Mutating an antibody Fv against a fimbrial-type adhesion domain

The starting design is an antibody Fv, a heavy and a light variable domain, set against a fimbrial-type adhesion domain-containing protein from Gammaproteobacteria. Every structure and change in binding described here is a computational prediction, not an observation.

Target: MSRTRASAAPQRGRAIALCMILLPWPWSALADGVVDLAGSVRPGTCEVHTEDQAKRVDLPRVQLHVIGAATGVVAATALDWEFRLVNCRGVRRVALVFAGPPHAAGQPQYANHGTATGVSLHLVEQGSEAVMPAAGHHASLAVASGAATYQGRSYFYRHNGSPLQHGSFKSAATVVVTYD

Starting design: VH: QVQLTESGPGLVAPSQSLSITCTVSGFGLIGPGAHWVRQPPGKGLEWLVVILSNGKKYYNSALKSRLSISKDNSKSQVFLKMNSLQTDDTAMYYCARSPSMSYWGQGTTLTVSS VL: DIELTQSPATLSVTPGDSVSLSCRASQSVDNQLHWYQQKSHESPRLLIKYITTLQSGIPSRFSGSGSGTDFTLSINSVETEDFGMYFCQQGLSSTRTFGGGTKLEIK

Here is the predicted structure of the unmutated complex.
Amino acid sequence: MSRTRASAAPQRGRAIALCMILLPWPWSALADGVVDLAGSVRPGTCEVHTEDQAKRVDLPRVQLHVIGAATGVVAATALDWEFRLVNCRGVRRVALVFAGPPHAAGQPQYANHGTATGVSLHLVEQGSEAVMPAAGHHASLAVASGAATYQGRSYFYRHNGSPLQHGSFKSAATVVVTYD
Amino acid sequence: QVQLTESGPGLVAPSQSLSITCTVSGFGLIGPGAHWVRQPPGKGLEWLVVILSNGKKYYNSALKSRLSISKDNSKSQVFLKMNSLQTDDTAMYYCARSPSMSYWGQGTTLTVSS
Amino acid sequence: DIELTQSPATLSVTPGDSVSLSCRASQSVDNQLHWYQQKSHESPRLLIKYITTLQSGIPSRFSGSGSGTDFTLSINSVETEDFGMYFCQQGLSSTRTFGGGTKLEIK
């Protein structure tokens, strides 16, 4: 389950303390949004598409006023993603289980491990908008033309009981593939 | 809404290098990948390269030795470099976003001429 | 690399005709076959992904079919806005490839 990213410093390391003393305004935004999607597949039946192997999904950079104050899904932050299985042999259906650290016990949202507060990650299936709970979401896909594709959608989710503060957004989900 | 905008030098002499930039707005960098595709005048589309969000890269087999790709997530930019330009590298150069290249830029024209 | 061969190279039709465009792959591409439209002086636009999935905003007169190595884009009752180039593209292998294109033009 774990996760997170420690980044190596990319620059010549020179963070000049940029003094913005007189700027209380207005560029408060979520600076970086990243979801790591890790998958595992049992050998010999399907392969994960090369684009979907250990993939990182960049979330929209969103200003805080777009997030707003009301609890719920922030519709303007919708981002479609896919998880693809290819070169499938001898299997008619695959089972997928998506899971990751929850924002809070008993809630379906995925935790933010970044510095922003008041937001979390909400995952759904694209067509049905069925919620993909962080505690575990089961899906079954038919294999067609040697392939199966799971189509998901992410949103930011606002928790109005917490302060909304700008910062980084980092979340993680794991997908486990099994065969019927 | 996602927008991609290419910018580049327009005219370059043979044997020189191309550097072009794709800037992504509306969202951060493309999730599964950002692609470069070119189209010579009056001809079809030729896929060049992809860089994935995790940094992994895949190249057109015939052009691999001349291509490099990189990105800067903080600026939402993807960079293409192509060395040893020849006149038949004259084309429109597009960036496109995965999966399935569902978003395309308007392209930037490169003319290789002495 | 997986080679995609499109036929015919040019298709001349009258608005209202129904047409089929062919794409043949040198080896199986599973469901990783996509269709793009490119009108004169425009960027390509994704029409259909994964053989049959019509993209949002694309008219229902477009459809895709096929499997394995043989694929077809069909346009039922061509409209004047449909003239232009059509490309298939495979995304199965690490090295993506496009077909050579079919030009759909007014007779």

Residues are numbered sequentially along each chain, not by an antibody scheme. Binder residues are labelled heavy or light, and all others belong to the target. Heavy His35, heavy Ser98 and light Arg96 converge on the target's Glu51, while light Lys49 and light Tyr50 meet Glu82. Heavy CDR-H2 lies along Gln53 to Arg56, and light CDR-L1 reaches His49, Val86 and Asn87. Each variant is compared with the reference, the best design so far, which at first is this one.

1. Should tyrosine in place of light Ser94 be avoided? Yes, predicted binding drops sharply. The serine, in CDR-L3, only grazes the target's Thr50, and with tyrosine the complex has no reliable placement. A position with little contact may still lack room for an aromatic ring.

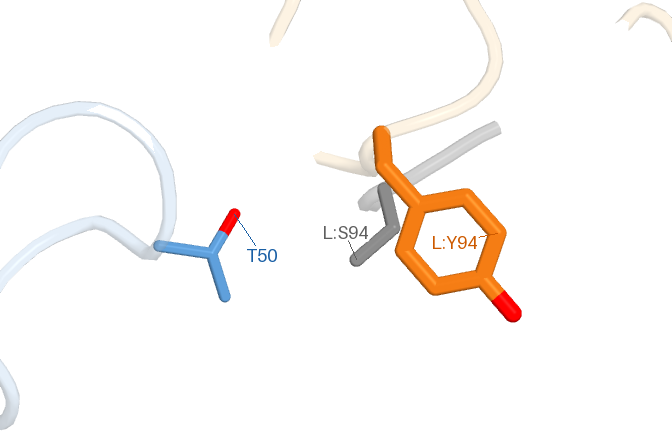
Tyrosine in place of light Ser94 near the target's Thr50, with the old side chain gray, the new one orange and target residues blue. These views use one predicted model apiece and draw its polar contacts as dashes; a bond that most other predictions lack is treated as absent in the text.

2. Should we expect serine in place of light Asn31, with glycine in place of light Ser94, to leave binding intact or change it? The prediction is a large change for the worse. Asn31 rests against the target's Ala147 in the reference, but the variant cannot be placed with confidence. A shorter side chain might lose that contact and glycine might loosen CDR-L3, though the two effects cannot be separated.

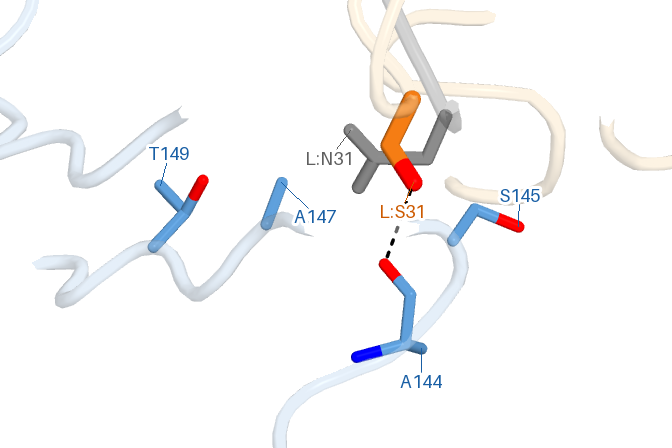
Serine in place of light Asn31, with the target's Ala144, Ser145, Ala147 and Thr149.

3. If asparagine went in place of heavy Phe27, would the complex be more or less stable? Much less stable, as modelled. This CDR-H1 ring lies against the target's Pro60 and Leu79, and the variant finds no dependable binding position. A small polar amide is probably a poor cover for that hydrophobic patch.

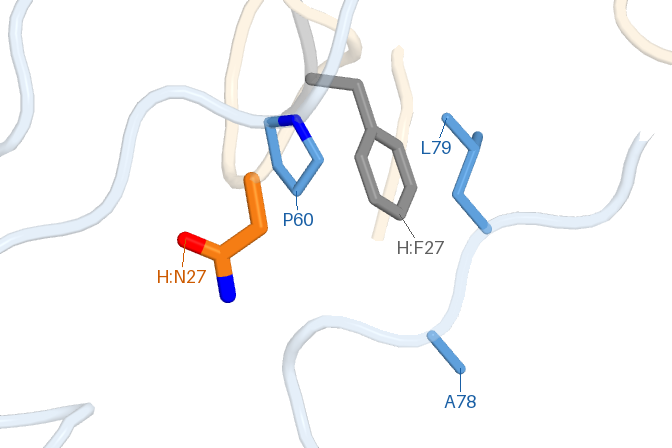
Asparagine in place of heavy Phe27, laid onto the reference pose beside the target's Pro60, Ala78 and Leu79.

4. Does lysine in place of light Asp30 disrupt association with the target? Yes, association is predicted to suffer. The aspartate hydrogen-bonds to the backbone of the target's Asn87 and touches Gly146, whereas the variant's placement is uncertain. Lysine is longer and its side chain cannot accept a hydrogen bond, which may make it a poor fit between these target loops.

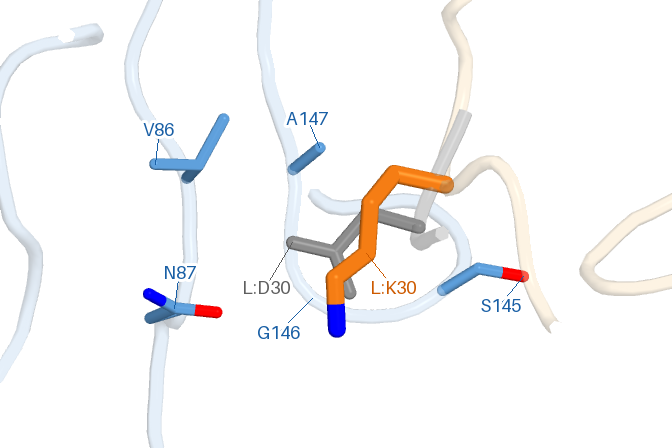
Lysine in place of light Asp30, with the target's Val86, Asn87 and Gly146.

5. Would asparagine in place of light Tyr50 leave the Fv binding any differently from the reference? No, essentially no differently in the prediction. This CDR-L2 tyrosine hydrogen-bonds to the target's Glu82 and leans on Glu82, Arg84 and Thr149. Asparagine gives up the packing but keeps the bond. The Fv shifts, and heavy Pro99 loses its hold on Glu82, while heavy Lys56 bonds to Gln53 and light Arg96 to Thr50, perhaps compensating. The starting design remains the reference.

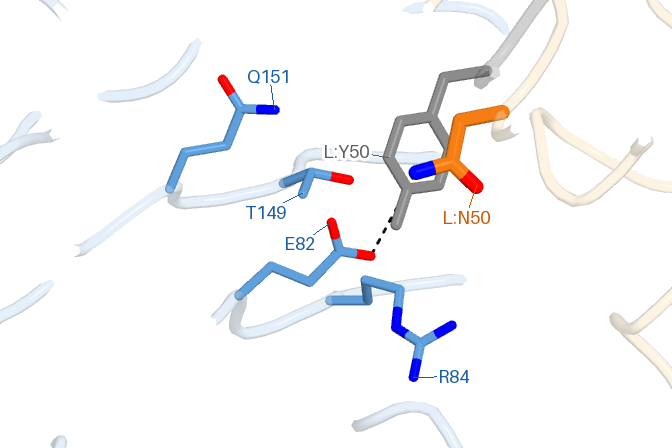
Asparagine in place of light Tyr50, with the target's Glu82, Arg84 and Thr149.

6. Should tyrosine in place of light Asn31 be avoided? Yes, computed binding falls steeply. The asparagine's fit against the target's Ala147 gives way to a complex with no trustworthy arrangement. The ring may be too bulky here, although variant 2 gives no encouragement to going smaller either.

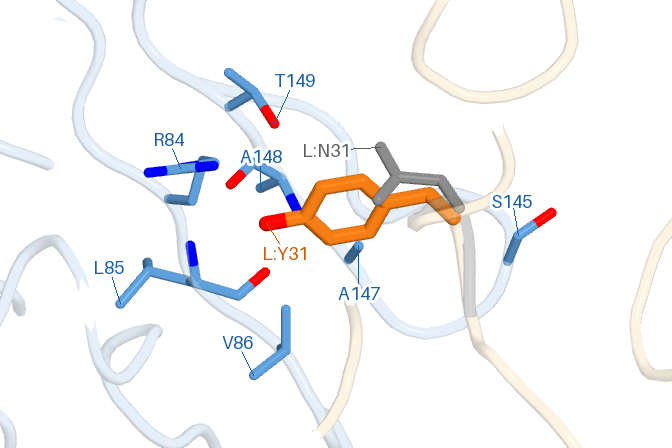
Tyrosine in place of light Asn31, laid onto the reference pose near the target's Val86, Ala147 and Thr149.

7. Should we expect asparagine in place of heavy Leu29 to leave binding intact or change it? It is predicted to change it for the better. The leucine, in CDR-H1, only brushes the target's Asp58, and asparagine brushes Asp58 and Leu59, while heavy Pro99 no longer packs against Glu82. These contacts do not explain the gain. This variant becomes the reference.

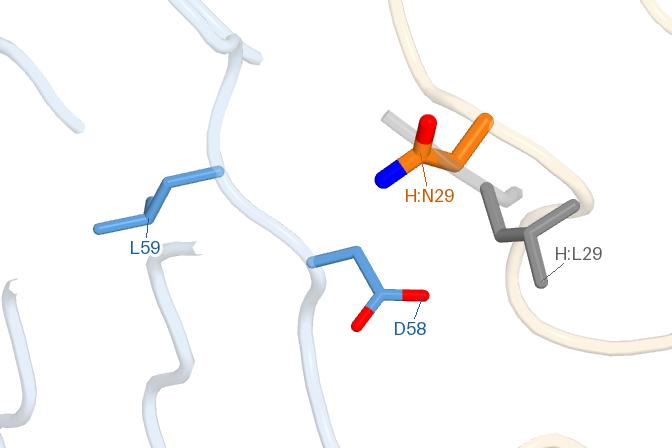
Asparagine in place of heavy Leu29, with the target's Asp58 and Leu59.

8. If tyrosine went in place of heavy Pro99, and methionine in place of light Gln32, would the complex be more or less stable? More stable, by prediction. The CDR-H3 proline hardly reaches the target, whereas tyrosine hydrogen-bonds to Lys55 and packs against Lys55, Trp81, Glu82 and Arg84. Methionine gives up the glutamine's bond to His49 and lies against Arg84 and Val86, whose hydrocarbon portions suit a flexible nonpolar side chain. The Fv also shifts: heavy Phe27 trades Leu79 for Val66, heavy Asn29 meets Leu79, and heavy Ser53 bonds to Asp58. Bonds from heavy Asn54 to Gln53 and from light Tyr50 to Arg84 are lost. Neither mutation can be credited alone, and both pass into the new reference.

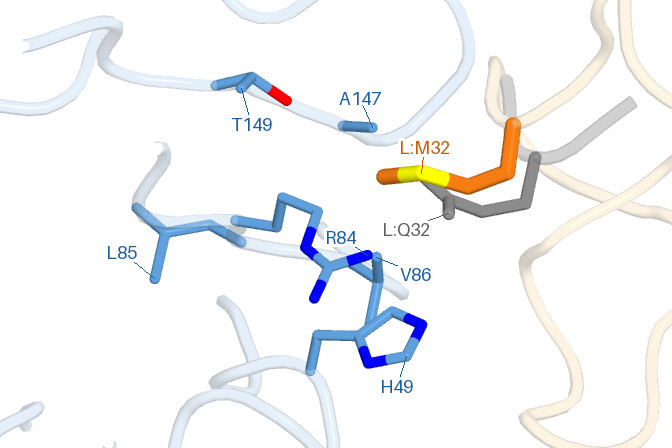
Methionine in place of light Gln32, with the target's His49, Arg84 and Val86.

9. Does glutamine in place of light Met32, with tyrosine in place of light Ser94, disrupt association? Yes, severely in the model. In the reference, Met32 sits against the target's Arg84 and Val86, and Ser94 now hydrogen-bonds to Glu51. The variant has no credible docked position. Tyrosine alone was damaging in variant 1, so it is the likelier culprit, but losing methionine may contribute.

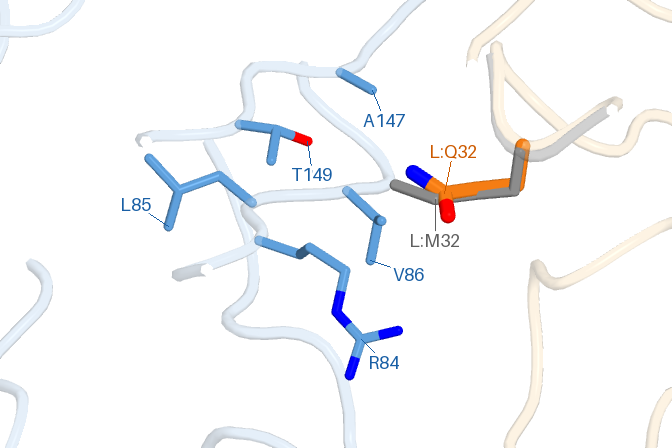
Glutamine in place of light Met32, laid onto the reference pose near the target's Arg84 and Val86.

10. Would asparagine in place of light Asp30 leave the Fv binding any differently? Yes, it is expected to bind more strongly. Asparagine keeps the hydrogen bond to the backbone of the target's Asn87 and adds one to its side chain. An amide is about the size of a carboxylate but can donate as well as accept. Together with the lysine in variant 4, this suggests that a short hydrogen-bonding group matters more than charge. This variant is the new reference.

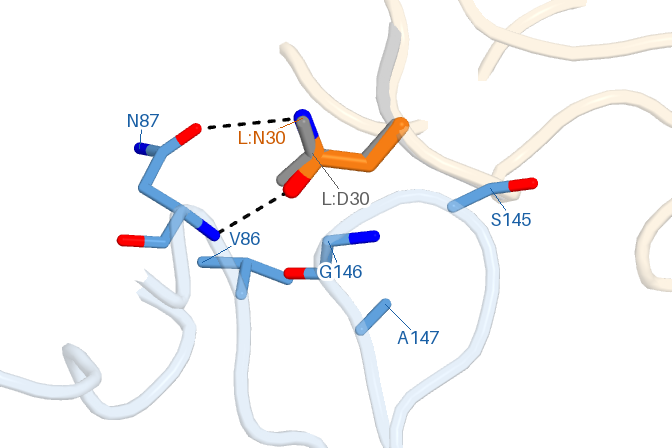
Asparagine in place of light Asp30, with the target's Val86, Asn87 and Gly146.

11. Should valine in place of heavy Tyr99 be avoided? Not necessarily, since it is predicted to be neutral. Valine loses the tyrosine's contacts with the target's Lys55 and Glu82, keeping only Arg84. Light Asn30 now packs against Ala147 and light Tyr50 against Arg84, which may offset the loss. The reference keeps tyrosine.

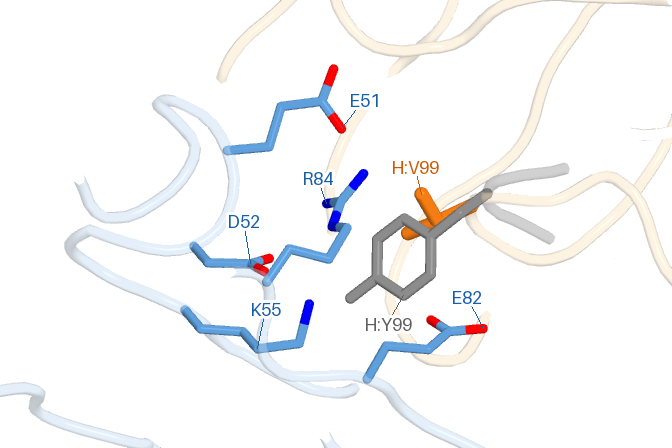
Valine in place of heavy Tyr99, with the target's Lys55, Glu82 and Arg84.

12. Should we expect tyrosine in place of heavy Asn29, with glutamine in place of light Met32, to leave binding intact or change it? Modelled binding changes for the worse. In the current reference, Asn29 nestles against the target's Ala78, Leu79 and Asp80, bonding to both the backbone and side chain of Asp80. Tyrosine keeps only the backbone bond and the Leu79 contact. Glutamine touches Val86 where methionine touches Arg84. Light Tyr50 picks up Arg84, and heavy Ser53 loses its packing against Asp58. The missing Asp80 bond is a plausible cause, but either mutation could be responsible.

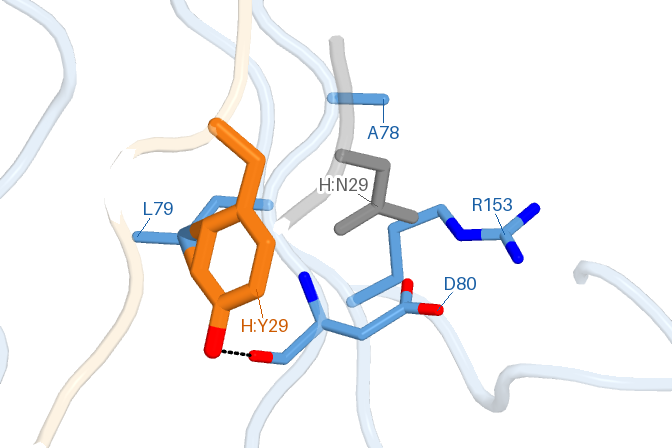
Tyrosine in place of heavy Asn29, with the target's Ala78, Leu79 and Asp80.

13. If phenylalanine went in place of light Tyr50, would the complex be more or less stable? Less stable, as computed. The ring still lies against the target's Glu82 and Thr149 and also meets Arg84, and light Asn31 gains a bond to Thr149. Without the hydroxyl, however, the bond to Glu82 is gone. Asparagine kept that bond in variant 5 at no evident cost, so the hydrogen bond appears to matter more than the ring.

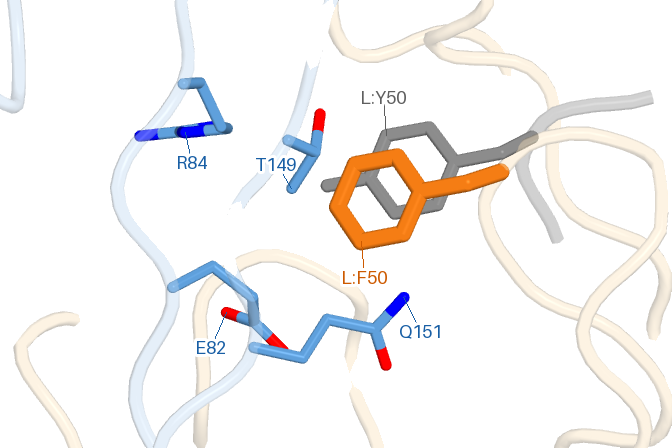
Phenylalanine in place of light Tyr50, with the target's Glu82, Arg84 and Thr149.

14. Does threonine in place of heavy Tyr99 disrupt association? No, predicted association is about the same. Threonine lets go of the target's Lys55 and Arg84 but hydrogen-bonds to Glu82. Light Asn30 gains contact with Ala147, and light Lys49 bonds to Gln126 and Gln151. As with valine, the interface seems able to adjust to a smaller residue here, and the reference stands.

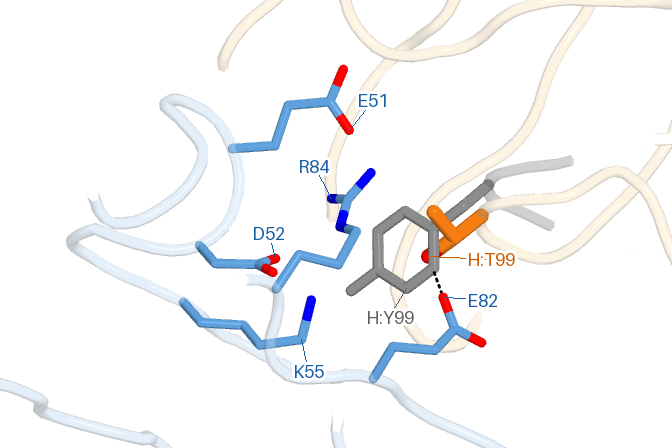
Threonine in place of heavy Tyr99, with the target's Lys55, Glu82 and Arg84.

The best design is variant 10, which carries heavy Asn29, heavy Tyr99, light Asn30 and light Met32. It is predicted to bind far better than the starting design, with a confidently modelled interface.

Final design: VH: QVQLTESGPGLVAPSQSLSITCTVSGFGNIGPGAHWVRQPPGKGLEWLVVILSNGKKYYNSALKSRLSISKDNSKSQVFLKMNSLQTDDTAMYYCARSYSMSYWGQGTTLTVSS VL: DIELTQSPATLSVTPGDSVSLSCRASQSVNNMLHWYQQKSHESPRLLIKYITTLQSGIPSRFSGSGSGTDFTLSINSVETEDFGMYFCQQGLSSTRTFGGGTKLEIK

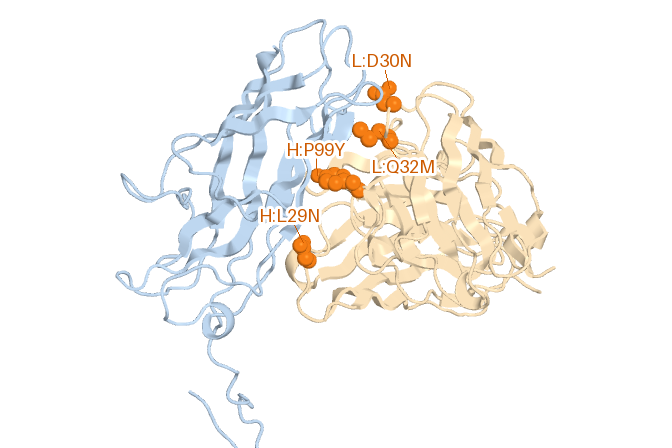
The whole final complex, with the target pale blue, the binder pale orange and the side chains that differ from the start as orange spheres.

The predictions favor a binder that supplies polar partners for the target's acidic residues. Glu51 takes a salt bridge from light Arg96 and a hydrogen bond from light Ser94. Glu82 takes a salt bridge from light Lys49 and appears to need a hydrogen-bond donor at light position 50. Asp58 is met by heavy Ser53, Lys71 and Asn73, although these were never varied. Short amides are favored at heavy position 29, beside Asp80, and at light position 30, beside Asn87.

Nonpolar contact comes from heavy Phe27 against Val66, light Leu92 against Val86 and light Met32 against Arg84, though methionine's own contribution was never isolated. Heavy position 99 is permissive, accepting tyrosine, valine or threonine about equally, while light Asn31 is best left against Ala147. The predictions argue against tyrosine at light position 31 or 94, lysine at light position 30, a small polar residue at heavy position 27, and a side chain at light position 50 that cannot bond to Glu82.